The target is an HTH hxlR-type domain-containing protein from Bacillales.

Target sequence: MKPEVRIVTISKQLSGRWTLPILLHIRTEGDRFSPLQKRLQISPSRLSSNLQSLINEGVLHHIRAEDRHHPLFPEYTLTDKGRFLKEAAHILSASEQQLNVGSLSQKAWNWPILMAIHHHCSRFNEIRGLLHTATPRILSTRLQELKEINIVSKTVVLHPTPASSYTLSQEAAPILRTANEDLLSIID

Starting minibinder sequence: ESIEERYSSPSARDFWERFAHYFTGDDFDAAEAVLKEAEADDEPEVRRALAELKPLLEKILGNQ

A model of the two together, with the target as the first chain:
């Protein structure tokens, strides 16, 4: 698998309103539901659905009540994939702090788009081709939002053939480079 | 080259410019509507412009 495809895949796996916060806050030894819920300040129903999604994706393992050996035994633990994604979550979180535009990971596609552009996909169809399942409407909305917060720049050419080109802004480019290098260092 | 050098027809220029506006603005629904309107036009220069522009949008919408 090409490294850029792997990086985009990891970025997509870390996308979602609560995915990064859960991975950042869940302890390495695991957690019970209520302490995790209180640290995240998330509703119980929203935490339950997010934990189930992470279990379905092989990120977390749910320990059944009959397999818990004392009252404080964790209910949720990280799998090997989960430990890897927790490391990746710290890398993206550090990059979000440096970019200082809020949480990019809360919306699907923000990080995958930025990683695609970092990997020299400058045209709309190139970006979408690397992302695969993003619809044109979703992708265009995200690109406009990223442009509005000055993370992405757009160049338009009308002649001889209409085209637009996306690049990372001067401020965002080195931050994405560091994030990409850090992600490459933990992929293997 | 300018649009005026490539197209003498006001209809072809109008089609091209409207398509280019929506396409480069990533409004692909509106760009598609402009193409569909142009598909009903039999004017040779509109047909030529359509042949040039339609593949651009098809690459965005159709081949995934």
């Amino acid at each position: 698998m090409k490294p850029e495809v792997r990086i985009v895949t990891i970025s997509k796996q870390l996308s979602g309103r609560w995915t990064l916060p859960i991975l950042l806050h869940i302890r390495t030894e695991g957690d019970r539901f209520s302490p995790l819920q209180k640290r995240l300040q998330i509703s119980p129903s929203r935490l339950s659905s997010n934990l189930q999604s992470l279990i379905n994706e092989g990120v977390l393992h749910h320990i059944r009540a009959e397999d818990r050996h004392h009252p404080l035994f964790p209910e949720y633990t990280l799998t090997d994939k989960g430990r890897f994604l927790k490391e990746a979550a710290h890398i993206l979180s550090a990059s979000e702090q440096q970019l200082n535009v809020g949480s990019l990971s809360q919306k699907a596609w923000n990080w995958p788009i930025l990683m695609a552009i970092h990997h020299h996909c400058s045209r709309f169809n190139e970006i979408r081709g690397l992302l695969h399942t993003a619809t044109p409407r979703i992708l265009s909305t995200r690109l406009q939002e990223l442009k509005e917060i000055n993370i992405v720049s757009k160049t338009v050419v009308l002649h001889p053939t209409p085209a637009s080109s996306y690049t990372l802004s001067q401020e965002a480019a080195p931050i994405l480079r560091t994030a990409n290098e850090d992600l490459l260092s933990i992929i293997d | 080259e300018s649009i005026e050098e490539r197209y003498s027809s006001p209809s072809a220029r109008d089609f091209w410019e409207r398509f280019a506006h929506y396409f480069t603005g990533d409004d692909f629904d509106a760009a598609e509507a402009v193409l569909k309107e142009a598909e009903a036009d039999d004017e040779p220069e509109v047909r030529r412009a359509l042949a040039e522009l339609k593949p651009l949008l098809e690459k965005i919408l159709g081949n995934q």

All structures and outcomes here come from computational prediction, not from experiment.

## Trial 1: A20M

A20M is predicted to impair binding severely. In the starting design, which is the first baseline, Ala20 of binder helix 1 rests against target Pro162. With methionine there, the binder can no longer be placed reliably, which suggests that the longer side chain lacks room. The baseline stays.

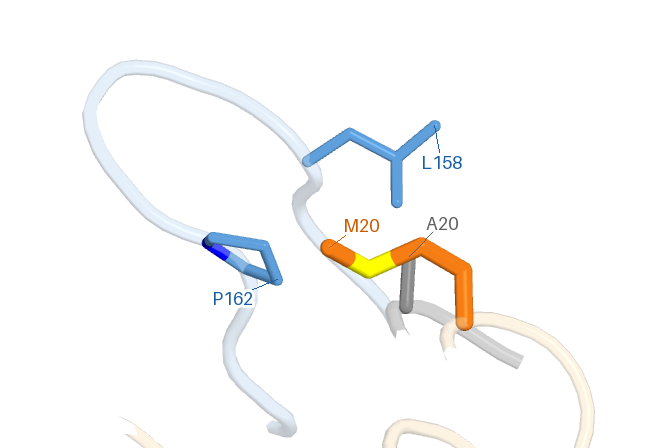
A20M near target Leu158 and Pro162, with the old side chain in gray, the new one in orange and target residues in blue. Each close-up shows one of several predicted models, with close polar atoms joined by dashes; some don't hold up in repeat predictions, and the text doesn't count them.

## Trial 2: F23V/D26T/E52K/L56V

F23V/D26T/E52K/L56V greatly impairs predicted binding and is dropped. In the baseline, binder Phe23 and Leu56 lie against target Pro162 and Thr161 respectively, while Glu52 only grazes that loop. Binder Asp26 forms a salt bridge with target Lys154 and a hydrogen bond with Tyr166. Smaller hydrophobic side chains and the lost charge at 26 could each hurt, but the variant has no dependable pose to examine.

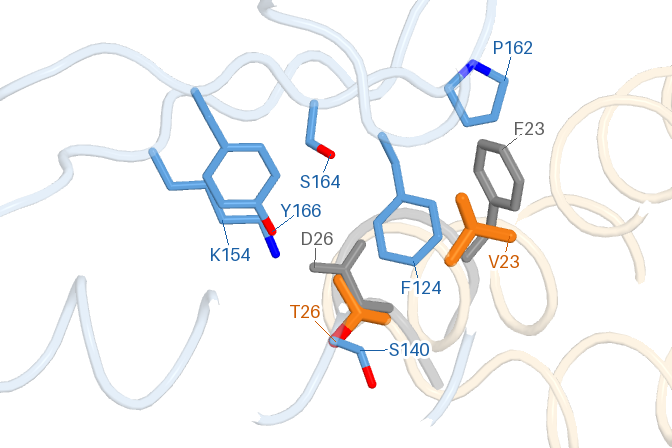
D26T and F23V overlaid on the baseline pose, near target Phe124, Lys154, Pro162 and Tyr166.

## Trial 3: F23H/G25L/D26H/L61I

With F23H/G25L/D26H/L61I, binding is predicted to be badly impaired, so the baseline stands. Binder Gly25 and Leu61 have only marginal contacts to lose. The histidines, however, put a more polar ring by target Pro162 and remove the acid that pairs with target Lys154. The binder's placement becomes uncertain, and no single substitution can be blamed.

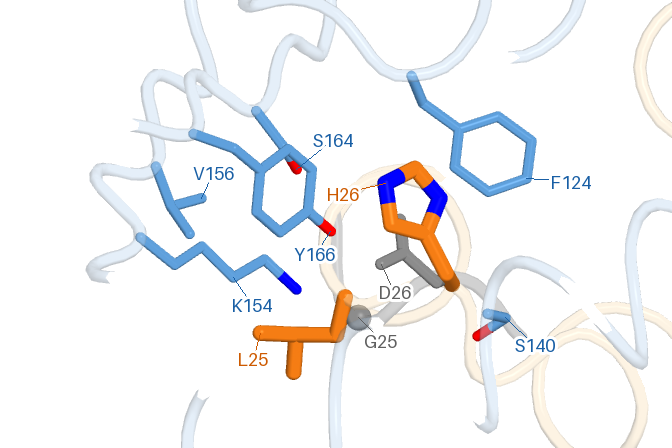
D26H and G25L near target Phe124, Ser140, Lys154 and Tyr166.

## Trial 4: F23Y

F23Y is predicted to improve binding and becomes the baseline. Tyr23 in binder helix 1 sits against target Pro162, just as phenylalanine does, and aromatic rings are generally good partners for proline. The added hydroxyl shows no new interaction, so the contacts leave the gain unexplained.

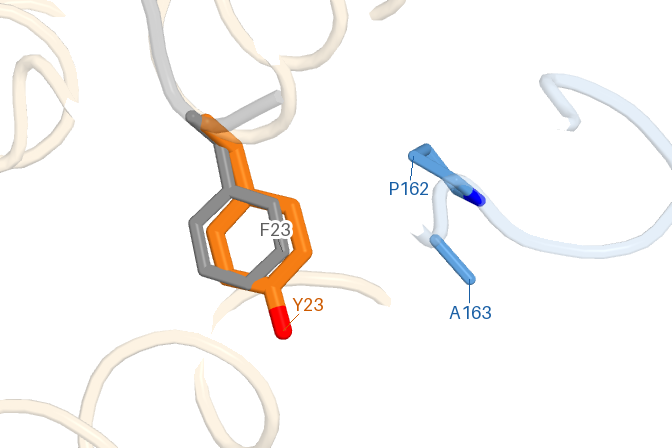
F23Y beside target Pro162 and Ala163.

## Trial 5: E1R/D29E/E52M/K59A

E1R/D29E/E52M/K59A leaves predicted binding essentially unchanged and is not kept. Glu29 in binder helix 2 preserves the salt bridge that aspartate makes with target Arg137. Binder positions 1, 52 and 59 only brush the target before and after, which may be why their changes in charge are tolerated.

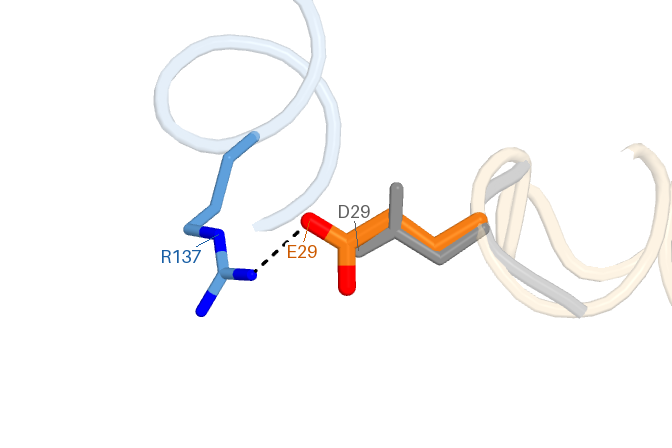
D29E beside target Arg137.

## Trial 6: W16Y/T24V/D26E/N63F

W16Y/T24V/D26E/N63F is predicted to improve binding, and all four substitutions are carried forward. In binder helix 1, Tyr16 keeps tryptophan's contact with target Pro162, reaches His159, and hydrogen-bonds to the backbone of Leu158 and Pro160. Binder Val24 retains threonine's backbone hydrogen bond to target Lys154 and its contacts with Val156, Pro162 and Ala163, while its more hydrophobic side chain also meets Leu158.

In the binder loop after helix 1, Glu26 preserves aspartate's bonds to target Lys154 and Tyr166 and adds hydrogen bonds to Ser140 and Ser164, plausibly through its longer reach. Binder Phe63, like the asparagine it replaces, makes no lasting contact. Elsewhere, binder Phe28 gains contact with target Pro136, and binder Leu56 with Pro162. The gain belongs to the set as a whole.

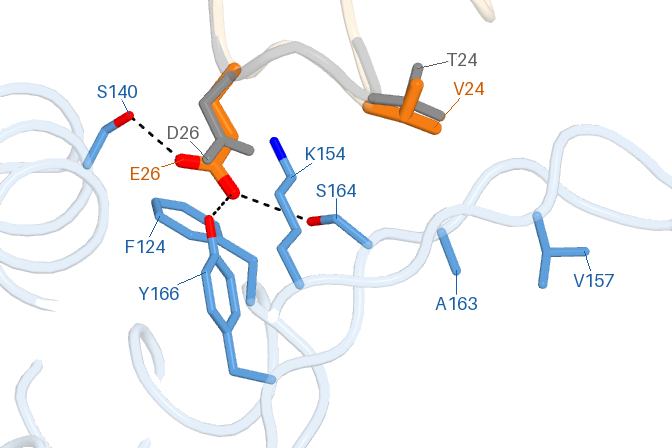
T24V and D26E among target Phe124, Ser140, Lys154, Ala163, Ser164 and Tyr166.

## Trial 7: E17Y

Predicted binding improves with E17Y, which joins the baseline. Glu17 in binder helix 1 has no persistent partner on the target, whereas tyrosine lies against target Leu158. Covering this hydrophobic side chain probably outweighs the loss of contact between binder Tyr16 and target His159.

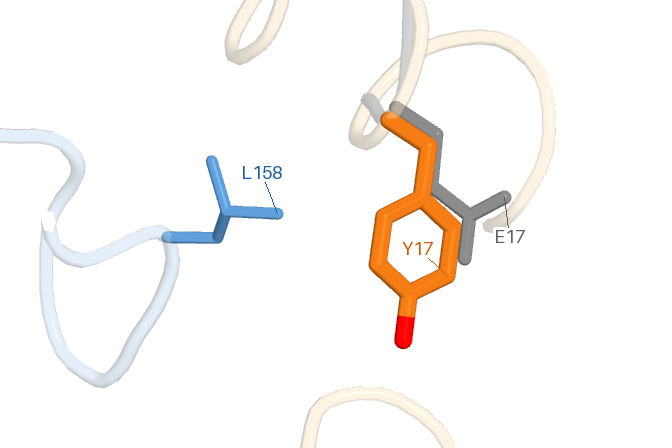
E17Y beside target Leu158.

## Trial 8: D41S

D41S makes no appreciable difference to predicted binding and is left out. Neither aspartate nor serine engages the target from this binder loop. A contact appears between binder Phe63 and target Arg128, without evident benefit.

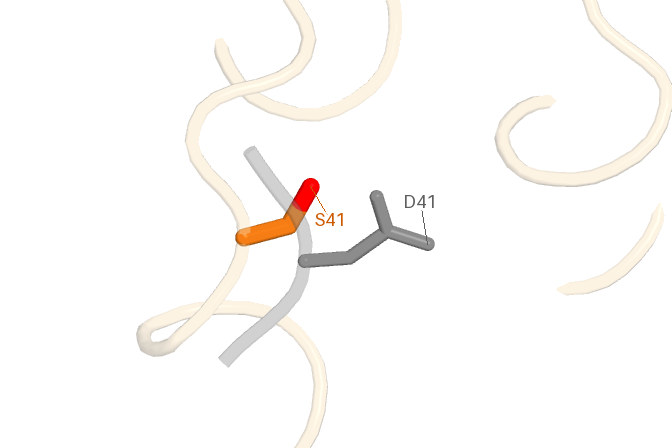
D41S, with no target residue near enough to be drawn.

## Trial 9: G25Q/F28N/L56A/L61F

G25Q/F28N/L56A/L61F is predicted to impair binding sharply and is discarded. In the baseline, Phe28 of binder helix 2 nestles against target Phe124 and Pro136, and Leu56 of helix 3 against target Thr161 and Pro162. Binder Gly25 and Leu61 are peripheral. The variant finds no well-defined position, possibly because asparagine and alanine strip hydrophobic surface from both patches at once.

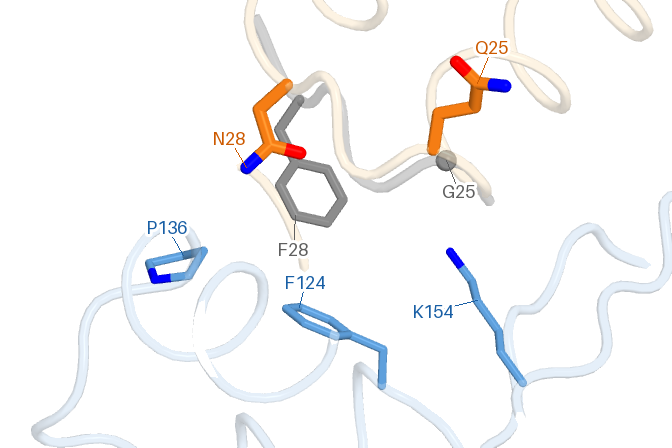
F28N and G25Q overlaid on the baseline pose, near target Phe124, Pro136 and Lys154.

## Trial 10: H21L

Binding is predicted to stay about the same with H21L, so the baseline keeps histidine. Leu21 in binder helix 1 reaches target Leu158, which histidine does not consistently do. Binder Tyr17 and Val24 already touch that leucine, so further coverage may add little.

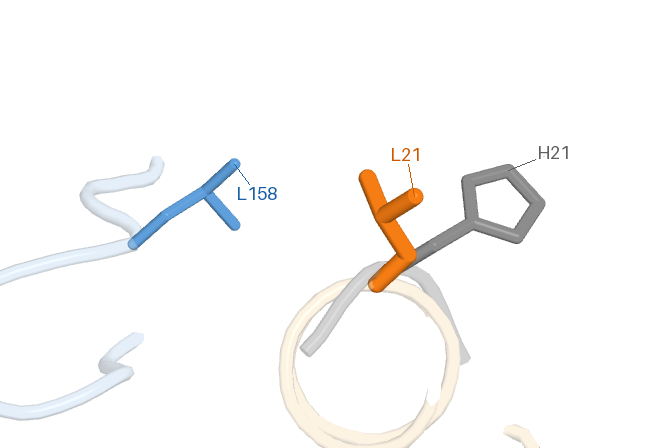
H21L beside target Leu158.

## Trial 11: I3N/Y17W/V24Y/E26Y

For I3N/Y17W/V24Y/E26Y, predicted binding is heavily impaired, and the baseline holds. Binder Asn3 loses isoleucine's contact with target His159, although binder Trp17 reaches it as well as Leu158. Binder Tyr24 gives up valine's contacts with target Lys154, Val156 and Ala163. Binder Tyr26 stays against target Phe124 but lacks glutamate's salt bridge and side-chain hydrogen bonds.

The binder shifts, perhaps to accommodate the larger rings. Its backbone forms new hydrogen bonds to target Ser140, Lys154, Ser164 and Tyr166, but binder Arg6 and Tyr16 lose theirs to the backbone of the target's Leu158–Pro160 stretch.

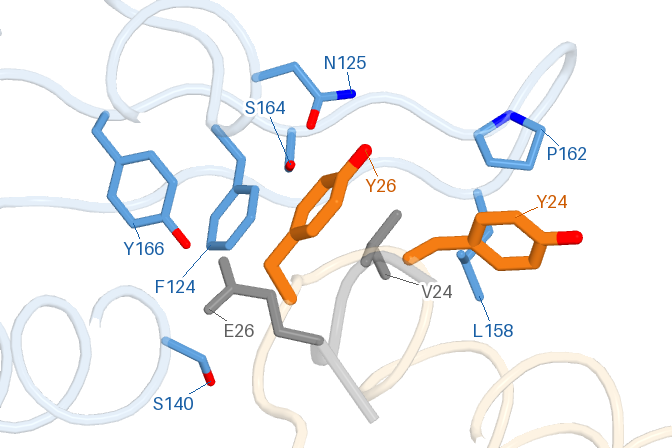
V24Y and E26Y near target Phe124, Ser140, Leu158, Pro162, Ser164 and Tyr166.

## Trial 12: V24E

V24E on its own is predicted to impair binding drastically and is not adopted. Binder Val24 occupies a nonpolar niche formed by target Val156, Leu158, Pro162 and Ala163. With glutamate, no reliable arrangement of the complex emerges, probably because a longer, charged side chain is costly to bury there.

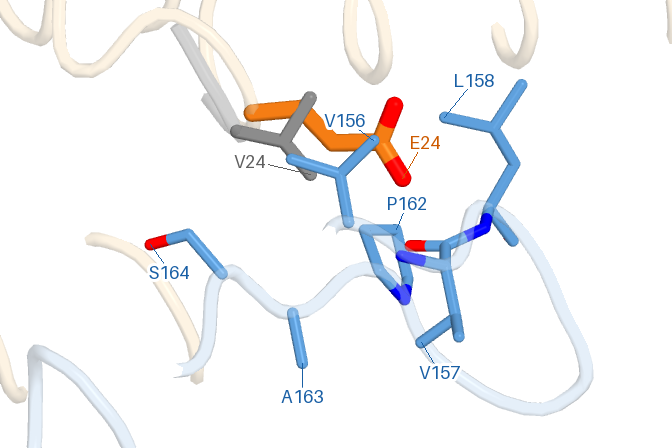
V24E overlaid on the baseline pose, among target Val156, Leu158, Pro162 and Ala163.

## Trial 13: V24I

V24I is predicted to impair binding, so valine stays. Binder Ile24 keeps the backbone hydrogen bond to target Lys154 and most of valine's contacts, but loses Ala163. Binder Glu26 also loses its hydrogen bond to target Ser164, and binder Glu52 replaces Leu56 against target Thr161. The niche seems tight enough that even one extra carbon disturbs its surroundings.

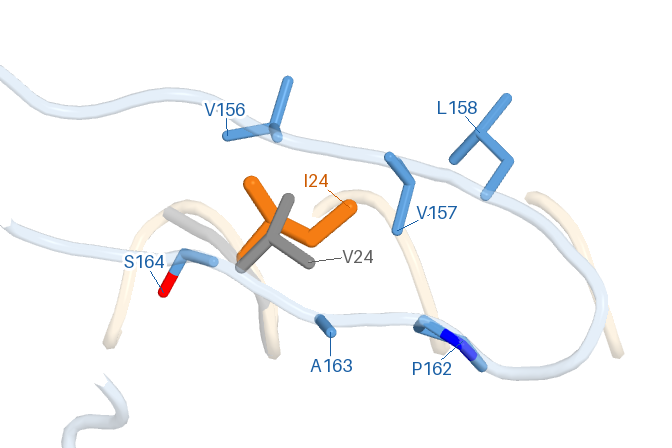
V24I among target Val156, Leu158, Pro162, Ala163 and Ser164.

## Trial 14: V24T/E26D/K54R/I60V

V24T/E26D/K54R/I60V strongly impairs predicted binding and is set aside. Restoring the binder's original Thr24 and Asp26 removes the contact with target Leu158 at 24 and the hydrogen bonds to target Ser140 and Ser164 at 26. In binder helix 3, Val60 still meets target Phe124 but, unlike isoleucine, misses Asn125 and Pro136. Binder Phe28 also loses Pro136, while position 54 remains uninvolved. The result fits a preference for Val24, Glu26 and Ile60 without separating their contributions.

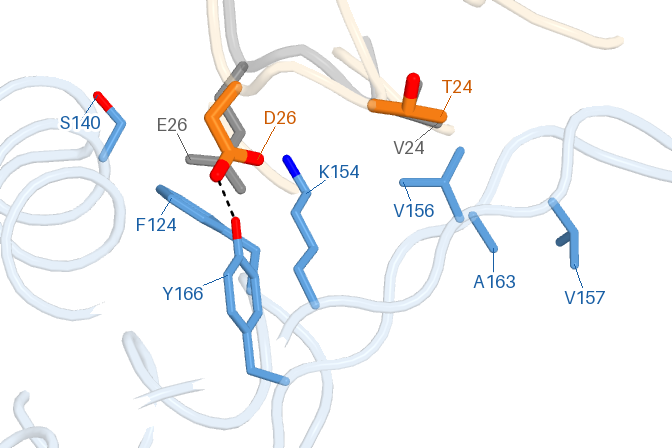
V24T and E26D near target Phe124, Ser140, Lys154, Val156, Ala163 and Tyr166.

## Trial 15: E1Q/I3V/A30G/E52A

E1Q/I3V/A30G/E52A is predicted to improve binding and becomes the baseline. At the binder's N-terminus, Gln1 skims target Pro160 as well as His159, while Val3 touches His159 more lightly than isoleucine does. Binder positions 30 and 52 have no sustained target contact before or after. These small differences do not account for the gain.

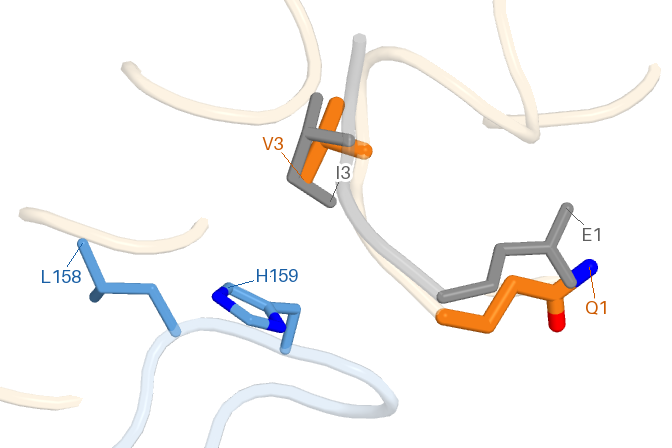
I3V and E1Q near target Leu158 and His159.

## Trial 16: A20P

A20P is predicted to impair binding profoundly, and the baseline keeps alanine. Binder Ala20 fits against target Pro162, but the variant cannot be positioned with any certainty. Proline lacks the backbone NH that a helix needs, so it may distort helix 1 as well as crowd this close contact.

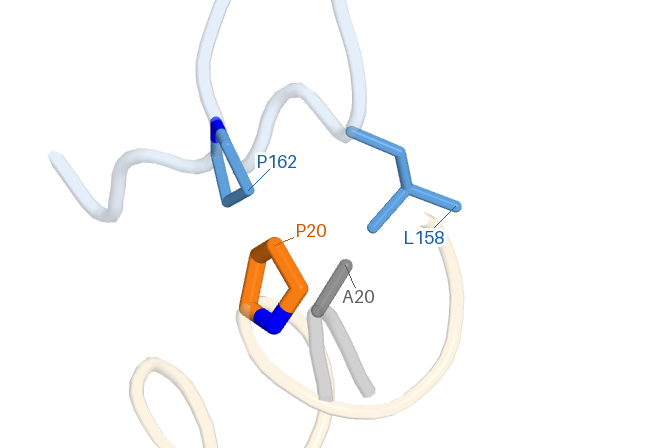
A20P overlaid on the baseline pose, near target Leu158 and Pro162.

## Final design

The best design overall comes from trial 15 and carries E1Q/I3V/W16Y/E17Y/F23Y/T24V/D26E/A30G/E52A/N63F. Its interface is modelled with confidence, and its predicted binding is far better than that of the starting design.

Final sequence: QSVEERYSSPSARDFYYRFAHYYVGEDFDGAEAVLKEAEADDEPEVRRALAALKPLLEKILGFQ

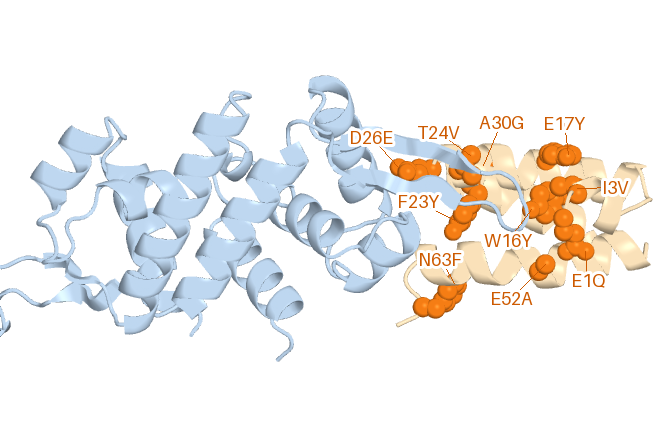
The final complex, with the target in pale blue, the binder in pale orange and side chains that differ from the start as orange spheres.

## What the target wants from a binder

The predictions favor a close fit around the target's Leu158–Pro162 loop. Binder Tyr16, Ala20, Tyr23, Val24, Leu53 and Leu56 surround target Pro162, while binder Arg6 and Tyr16 hydrogen-bond to the loop's backbone. Single substitutions support tyrosine at 17 and 23, alanine at 20, and a compact, nonpolar valine at 24.

Beside that loop, the models favor an acid at binder position 26, with glutamate reaching target Lys154, Ser140, Ser164 and Tyr166. Large hydrophobic side chains at binder positions 28 and 60 cover target Phe124 and Pro136. The evidence for these three positions comes only from combined substitutions.

The predictions argue against methionine or proline at binder position 20 and against extra bulk or charge at 24. Sets that remove the acid at 26 or shrink the side chains at 28, 56 or 60 also fare poorly. Binder positions 1, 21, 41, 52 and 59 appear more forgiving.